Q: The target is macrophage migration inhibitory factor from Patiria miniata, with this sequence: MPLCDIQTNIDNGDISKEFVLQLGHIISHHTSGKASTVRVRAGVRMFMGAGPTSAPLMLIQLHGGFTDGDTNKQICEAIIQCSTKELGIREDRISLVFHYLPPTHVGWSGGRLVADVLPETRLRQLMGGADS

The starting minibinder is: NNGIKSSEFIDKLFDMLDKAGKNAAKFYEKLRQNIDKYVKELKKSLKKAKKQGMTKDELEKNVAAFLLLAQEAGVDIEEKRKELEKFLKEI

Predicted starting complex, target first:
């Protein structure tokens, strides 16, 4: 399941549920229809660059099986465009980072790793791309 | 890299997902919409697998694999997890 963590100085009241759902749909669309989790920490005291400003600033961190650069570029373009359109934030004040997590780096129920609960064939498929 | 010894139903589900390609979104939607049916099929497969010598630990991993896949489909899995854990204690 892809995970999207957002930190922003934009106030919580200015972050609509519709925006959060739109981000979830963008991520789902580019991750083969997987459900995604979007978490927002709003009203965070944040600064960018040499001089602090109160202008909108957003850090977006994606965690999951983000191994394909072309797919990551499409997600990045869609998320930035959605954020500028819906929130009015400037593109140069959005930081977007992808964190690749192989099945051996994700915990699951019962103190297991995701790698411990996948069929052997599926595990090889997911790890094969990472081994190259 | 531990992978599991899979029941027939779990193998079928992951094979369907692997073969879905661009249709993976439809696979997840179908799983979500028919979750109760899929739980029933899983239970049958687990009973069969137990009779064929699958250990309790292996059965638990098959349940975990199903719940992981259901969660990817957007199912709120907590009720199903409790149901399947109870089922494993009963068989």
């Amino acid at each position: 399941m892809p995970l999207c963590d957002i930190q922003t100085n934009i106030d919580n009241g200015d972050i609509s549920k519709e925006f959060v759902l739109q981000l979830g749909h963008i991520i789902s669309h580019h991750t083969s229809g997987k459900a995604s989790t979007v978490r927002v920490r709003a009203g965070v005291r944040m600064f960018m660059g040499a001089g602090p400003t109160s202008a909108p600033l957003m850090l977006i961190q994606l965690h999951g099986g983000f191994t394909d650069g072309d797919t990551n570029k499409q997600i990045c373009e869609a998320i930035i465009q959605c954020s500028t359109k819906e929130l009015g934030i400037r593109e140069d004040r959005i930081s977007l980072v992808f964190h690749y997590l192989p099945p051996t780096h994700v915990g699951w129920s019962g103190g297991r790793l995701v790698a411990d609960v996948l069929p052997e064939t599926r595990l090889r498929q997911l790890m094969g791309g990472a081994d190259s | 890299n531990n992978g599991i010894k899979s029941s027939e139903f779990i193998d079928k589900l992951f094979d369907m997902l692997d073969k879905a390609g661009k249709n993976a979104a439809k696979f997840y939607e179908k799983l979500r919409q028919n979750i109760d049916k899929y739980v029933k099929e899983l239970k049958k497969s687990l009973k069969k697998a137990k009779k064929q010598g699958m250990t309790k630990d292996e059965l638990e991993k098959n349940v975990a694999a199903f719940l992981l896949l259901a969660q990817e489909a957007g199912v709120d899995i907590e009720e199903k997890r409790k149901e399947l854990e109870k089922f494993l204690k009963e068989i």

A: All structures and binding effects here are computed rather than measured, so they may be mistaken.

Q: What does Glu60Asp do in the first round?

A: It is predicted to be tolerated, with no real change, so the starting design remains the reference. Glu60, in the binder's third helix, forms a salt bridge with the target's Arg112. Aspartate keeps the charge but is one carbon shorter and only grazes the arginine, which suggests that this bridge contributes little.

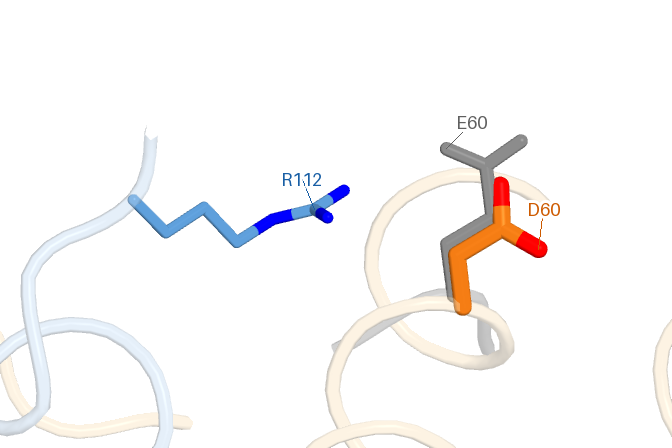
Glu60Asp beside the target's Arg112, with the old side chain in gray, the new one in orange and target residues in blue. Here and below, any dashes link polar atoms that lie close in one sampled model; the discussion ignores those that don't recur across predictions.

Q: How about Ala64Tyr, on the same helix?

A: It scores level with the reference and is not kept. The binder's Ala64 touches the target's Val117 and hydrogen bonds through its backbone to Trp108. The larger tyrosine lies against both and reaches the target's Arg112, forming a hydrogen bond there. Binder Tyr28 and Leu67 also gain contacts, but binder Ile4 and Ala25 lose their backbone hydrogen bonds to target Leu118 and Ser32. There is room for a ring here, though gains and losses seem to cancel.

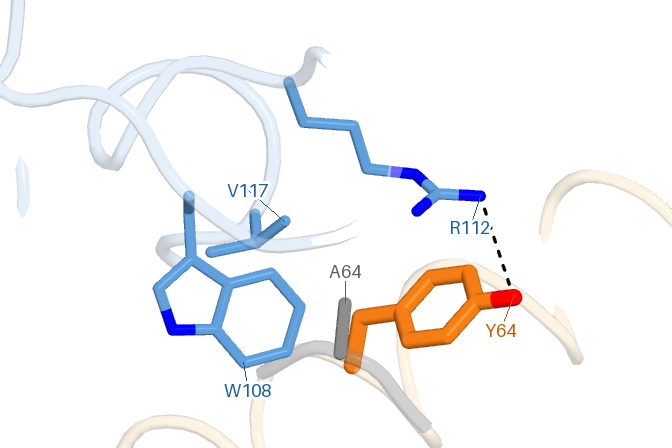
Ala64Tyr with the target's Trp108, Arg112 and Val117.

Q: What happens with Leu68Gln/Glu72Ile?

A: The pair is predicted to be very damaging and is discarded. Both positions lie in the third helix. In the reference, Leu68 nestles against the target's Trp108, Val114 and Leu118, while Glu72 forms a salt bridge with target Lys34 and a backbone hydrogen bond with Ala35. The variant cannot be placed reliably on the target. It puts a polar amide on a hydrophobic patch and removes the lysine's charged partner, and either could be responsible.

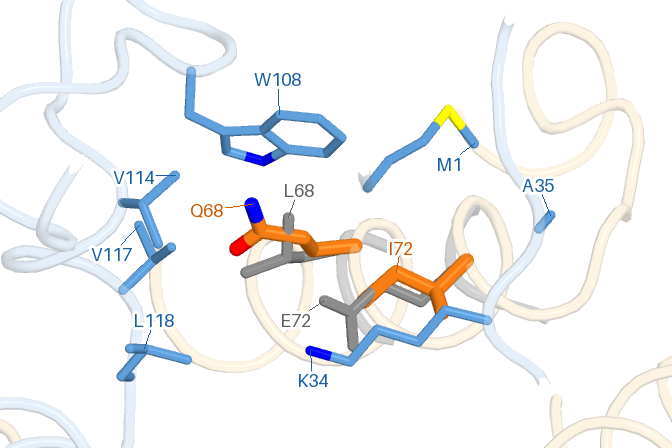
Leu68Gln/Glu72Ile overlaid on the reference pose, with target residues including Lys34, Ala35, Trp108, Val114 and Leu118.

Q: And Glu72Met by itself?

A: This variant is predicted to bind much more weakly, and its position on the target is uncertain. Methionine is long enough to lie along the target's Lys34, as glutamate does, but offers no charge and little hydrogen bonding. A change at binder position 72 is therefore enough to upset the modelled complex, probably because this site favors a polar, acidic group.

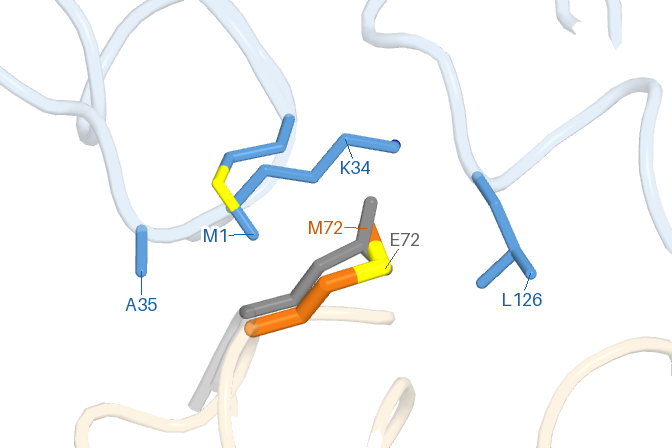
Glu72Met near the target's Met1, Lys34, Ala35 and Leu126.

Q: How does Ser6Ile/Ala24Tyr fare?

A: It scores below the reference, with no dependable binding arrangement, and is dropped. Ser6, in the binder's opening loop, only brushes the target's Pro119, and Ala24, in the second helix, is just within reach of target Ser32. Both small residues become bulky ones. Crowding at the edge of the interface is possible, but such faint contacts do not reveal which mutation matters.

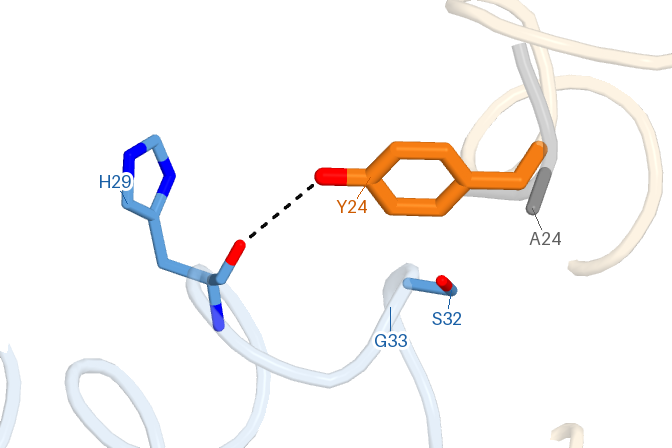
Ala24Tyr near the target's His29, Ser32 and Gly33.

Q: What is the prediction for Glu72Gln?

A: It is expected to hurt, though less than methionine, and again the complex is poorly defined. Glutamine has nearly the shape of glutamate and can hydrogen bond, but cannot form a salt bridge with the target's Lys34. The comparison suggests that polarity is worth something at binder position 72 and negative charge is worth more. Glutamate stays.

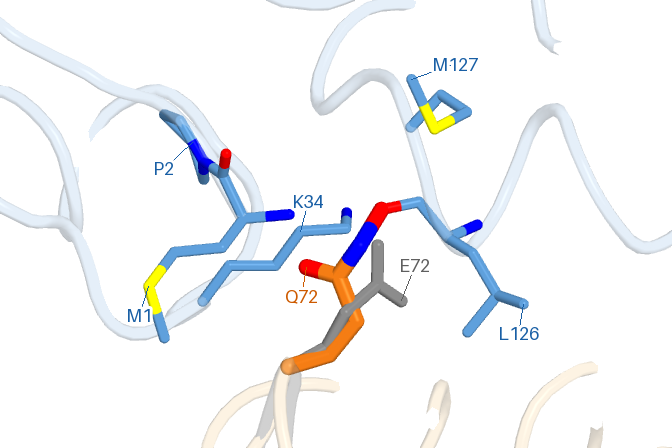
Glu72Gln with the target's Met1, Pro2, Lys34, Leu126 and Met127.

Q: What about Ser6Ala?

A: The predicted binding is essentially unchanged, as is the reference. Like serine, alanine in this binder loop makes only glancing contact with the target's Pro119. The hydroxyl appears dispensable, although this says little about the larger isoleucine tried earlier.

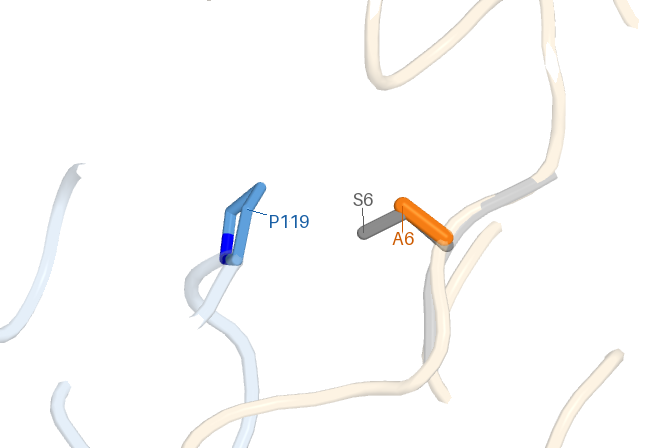
Ser6Ala beside the target's Pro119.

Q: Where does Ile4Glu/Asp18Glu land?

A: It scores about even with the reference and is not adopted. Ile4, in the opening loop, rests against the target's Val117, Leu118 and Pro119 and shares a backbone hydrogen bond with Leu118. Glutamate retains only the proline contact. In the binder's first helix, position 18 trades a salt bridge with target Arg122 for a hydrogen bond to Gln125.

The binder also settles differently. Its Asp11 now pairs with target Arg122 and its Leu68 reaches target Val117 and Leu126, while the bridge from its Glu60 disappears. This rearrangement may compensate for the lost contacts.

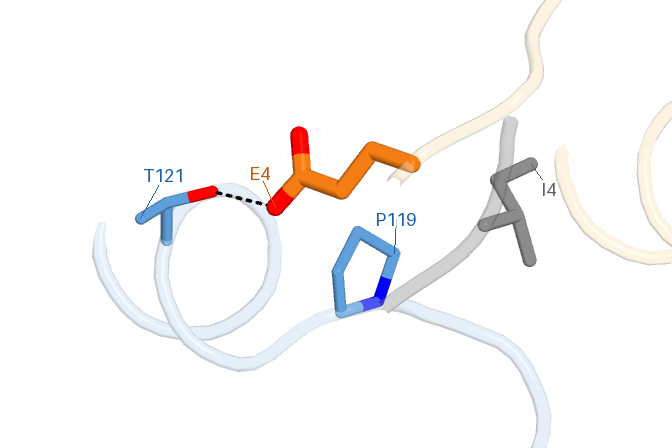
Ile4Glu with the target's Pro119 and Thr121, the old binder superimposed on the new pose.

Q: Does Gly3Glu change anything?

A: It is predicted to be neutral and is left behind. The binder's Gly3 skims the target's Leu118, Pro119, Glu120 and nearby residues, whereas glutamate finds no lasting partner. Neighboring binder Ile4 loses its backbone hydrogen bond to Leu118 at no clear cost, so this loop seems to have some freedom.

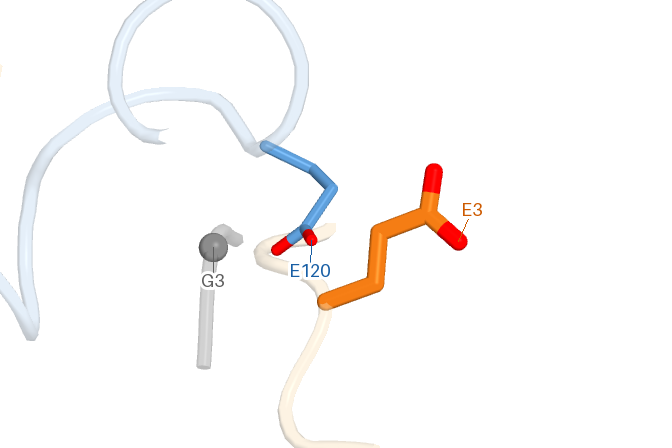
Gly3Glu near the target's Glu120, the old binder superimposed on the new pose.

Q: What comes of Phe14Tyr?

A: The variant is predicted to bind more tightly and becomes the reference. In the binder's first helix, both rings sit against the target's Leu118, Pro119 and Arg122. Tyrosine preserves the aromatic surface and adds a hydroxyl, which may suit a partly polar site, but it shows no new hydrogen bond and the contacts do not explain the gain. Binder Glu72 even loses its salt bridge to target Lys34, so glutamate's value there may go beyond that one pairing.

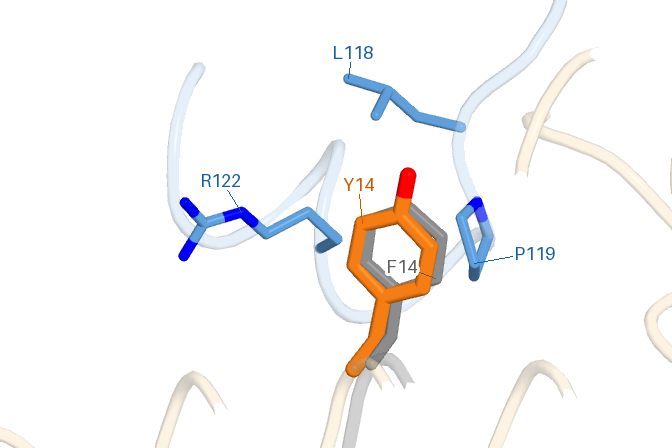
Phe14Tyr with the target's Leu118, Pro119 and Arg122.

Q: With tyrosine in place, how does Tyr14Ser/Gln71Arg compare?

A: It scores far below the new reference and yields no trustworthy model of the complex. Serine is too small to cover the surface that the binder's Tyr14 occupies. Gln71, in the third helix, lies against the target's Met1 and Trp108, and arginine brings extra length and positive charge to that largely nonpolar spot. Either change could account for the drop, and neither is kept.

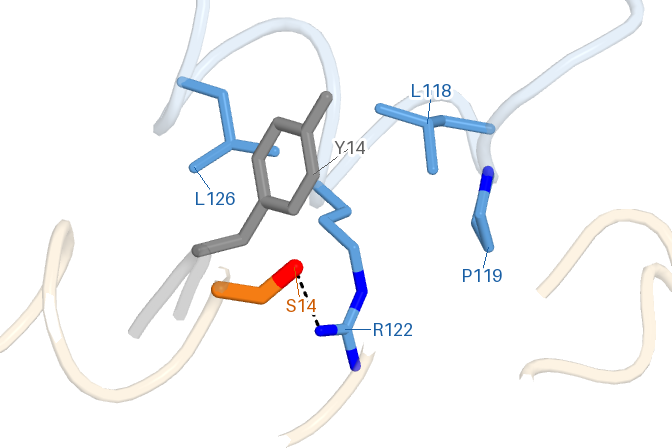
Tyr14Ser with the target's Leu118, Pro119, Arg122 and Leu126.

Q: And Gln71Phe?

A: This one is predicted to be tolerated without benefit, so glutamine remains. Phenylalanine meets the same target residues, Met1 and Trp108, so the amide does not seem essential. Elsewhere, binder Asp18 switches from target Gln125, its partner in the current reference, back to Arg122. Binder Ala65 gains contact with target Val117, while binder Leu68 loses target Leu118 and binder Asp57 loses a salt bridge to target Arg112. The exchanges appear to balance.

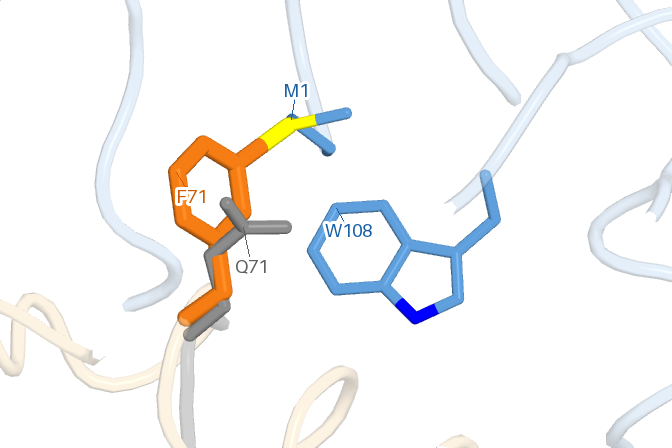
Gln71Phe against the target's Met1 and Trp108.

Q: What is the effect of Ala65Lys/Leu68Lys?

A: It is expected to hurt badly, and the binder finds no convincing placement. Ala65 sits in the third helix at the fringe of the target's Val117, and Leu68 covers the patch formed by target Trp108, Val114 and Leu118. Burying a lysine's charge there would be costly. Both variants that make position 68 polar fare poorly, which points to a need for a hydrophobic residue, although each carries a second mutation.

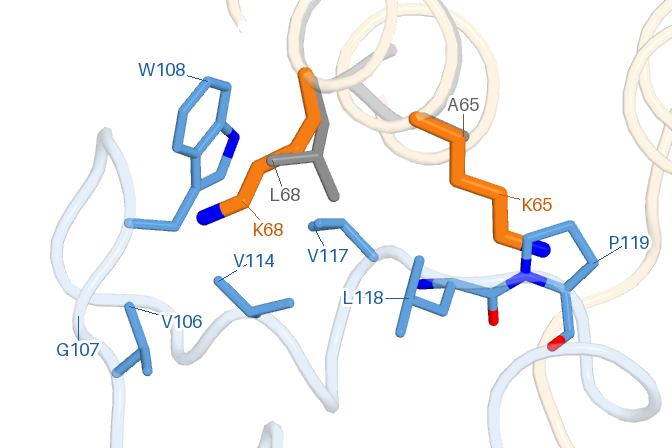
Ala65Lys/Leu68Lys overlaid on the reference pose, with target residues including Trp108, Val114, Val117 and Leu118.

Q: How does Asn2His/Tyr14Gln do?

A: Predicted binding is much weaker, the pose is uncertain, and the pair is dropped. Asn2, in the binder's opening loop, has only fleeting contact with the target's Glu120 and Leu123. Tyr14 is more closely engaged, and glutamine lacks its broad, flat face for target Leu118, Pro119 and Arg122. Losing the ring is the likelier cause, in line with the serine variant, but neither round isolates it.

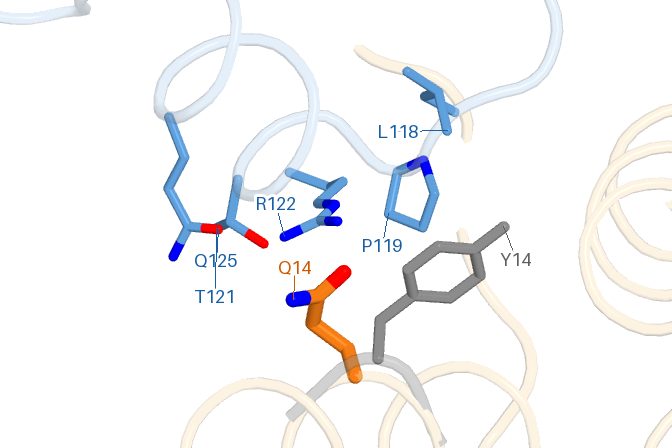
Tyr14Gln overlaid on the reference pose, with the target's Leu118, Pro119, Thr121, Arg122 and Gln125.

Q: What does Ala24Ser bring?

A: It scores much like the reference, which stays as it is. In this background, the binder's Ala24 rests against the target's Ser32, and serine, being nearly as small, does the same. Binder Asp18 again swaps target Gln125 for Arg122, and binder Tyr14 loses touch with target Leu118, while the opening loop picks up contacts. None of this adds up to a predicted advantage.

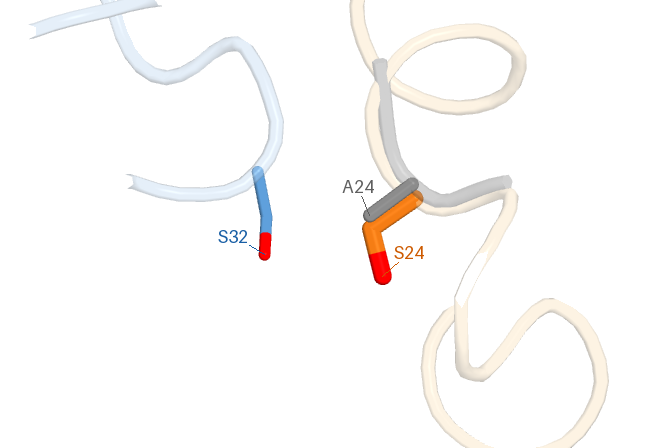
Ala24Ser beside the target's Ser32.

Q: What about Asp11Ala/Gly21Arg?

A: The combination is predicted to be highly damaging and leaves the complex unresolved, so it is set aside. Neither Asp11, in the binder's first helix, nor Gly21, in the loop after it, contacts the target consistently, so lost contacts offer no explanation. The turn may need glycine's flexibility, or the added positive charge may be unfavorable, but both ideas are conjecture.

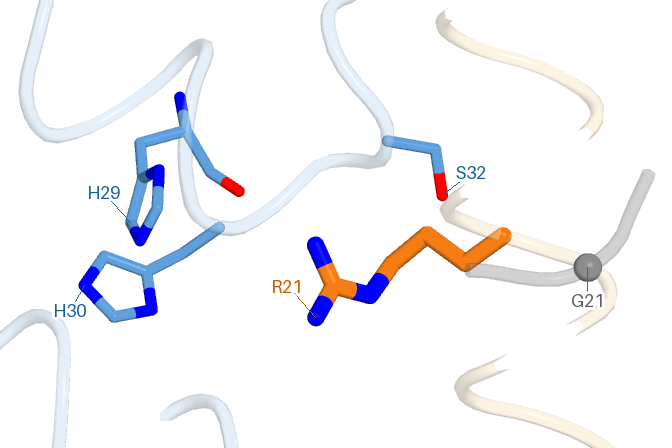
Gly21Arg overlaid on the reference pose, near the target's His29, His30 and Ser32.

Q: How does Asn1Ser/Ala64Glu turn out?

A: It is predicted to bind much more tightly and takes over as the reference. Residue 1, at the binder's tip, touches the target only lightly before and after. At binder position 64, alanine reaches only the target's Val117 in the preceding reference, while glutamate keeps that contact, lies along target Trp108 and hydrogen bonds to it. Binder Glu72 regains its salt bridge with target Lys34, and binder Asp57 loses its bridge to Arg112.

Glu64 is the more plausible contributor, since its carbon chain can cover nonpolar surface while its tip accepts a hydrogen bond. Size alone seems insufficient, given the neutral result with tyrosine. Still, neither mutation is tested separately.

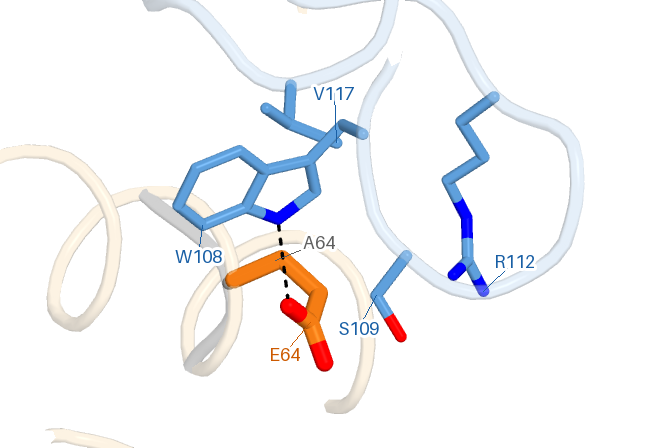
Ala64Glu with the target's Trp108, Ser109, Arg112 and Val117.

Q: What follows from Asp18Lys/Leu42Phe?

A: It scores far below the reference and is not carried forward. The binder's Asp18 hydrogen bonds to the target's Gln125, whereas lysine merely leans against it and brings positive charge near target Arg122. Binder Ile4 loses its hold on target Leu118, and binder Glu72 exchanges its Lys34 salt bridge for a hydrogen bond to the backbone of target Met1. Position 42, in the second helix, stays away from the target, but phenylalanine could disturb the binder's own core, so the charge reversal may not be solely responsible.

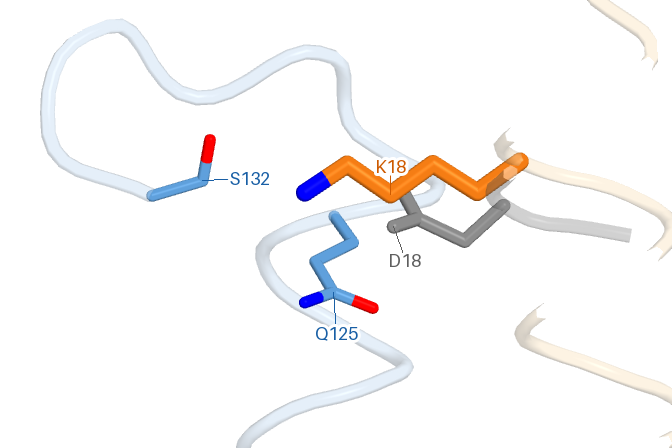
Asp18Lys with the target's Gln125 and Ser132.

Q: Which design comes out best overall?

A: The one carrying Asn1Ser/Phe14Tyr/Ala64Glu, which has a confidently modelled interface and is predicted to bind much more tightly than the starting design. Its sequence is: SNGIKSSEFIDKLYDMLDKAGKNAAKFYEKLRQNIDKYVKELKKSLKKAKKQGMTKDELEKNVEAFLLLAQEAGVDIEEKRKELEKFLKEI

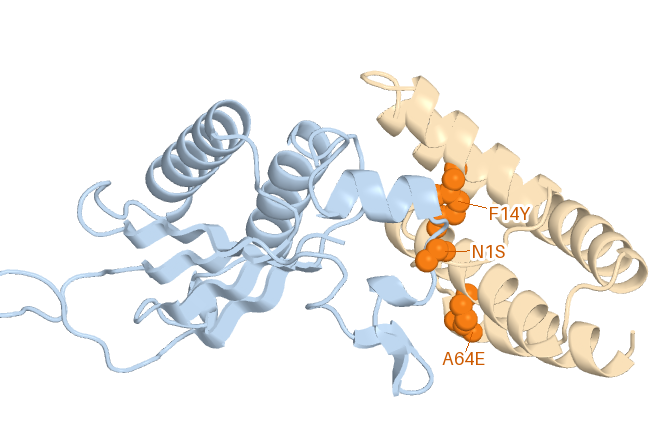
The whole final complex, with the target in pale blue, the binder in pale orange and the side chains that differ from the start as orange spheres.

Q: What does this target want from a binder?

A: The predictions favor good coverage of the target's surface around Trp108, Val114, Val117 and Leu118. On the binder, that means a hydrophobic residue such as leucine at 68, supported by Ile77 and by glutamine or phenylalanine at 71. Glutamate at 64, hydrogen bonding to target Trp108, is favored, at least together with binder Ser1.

They also favor an aromatic ring at binder position 14, preferably tyrosine, against the target's Leu118, Pro119 and Arg122, and glutamate at binder position 72 beside target Lys34. An acidic residue at binder position 18 suits target Arg122 or Gln125. The binder's opening loop and position 60 are more forgiving, and position 24 accepts alanine or serine.

The clearest thing to avoid is replacing the binder's Glu72 with a neutral residue. On the weaker evidence of paired mutations, the predictions also argue against making position 68 polar, removing the ring at 14, adding bulk at 6 and 24 together, and introducing lysine or arginine around this interface.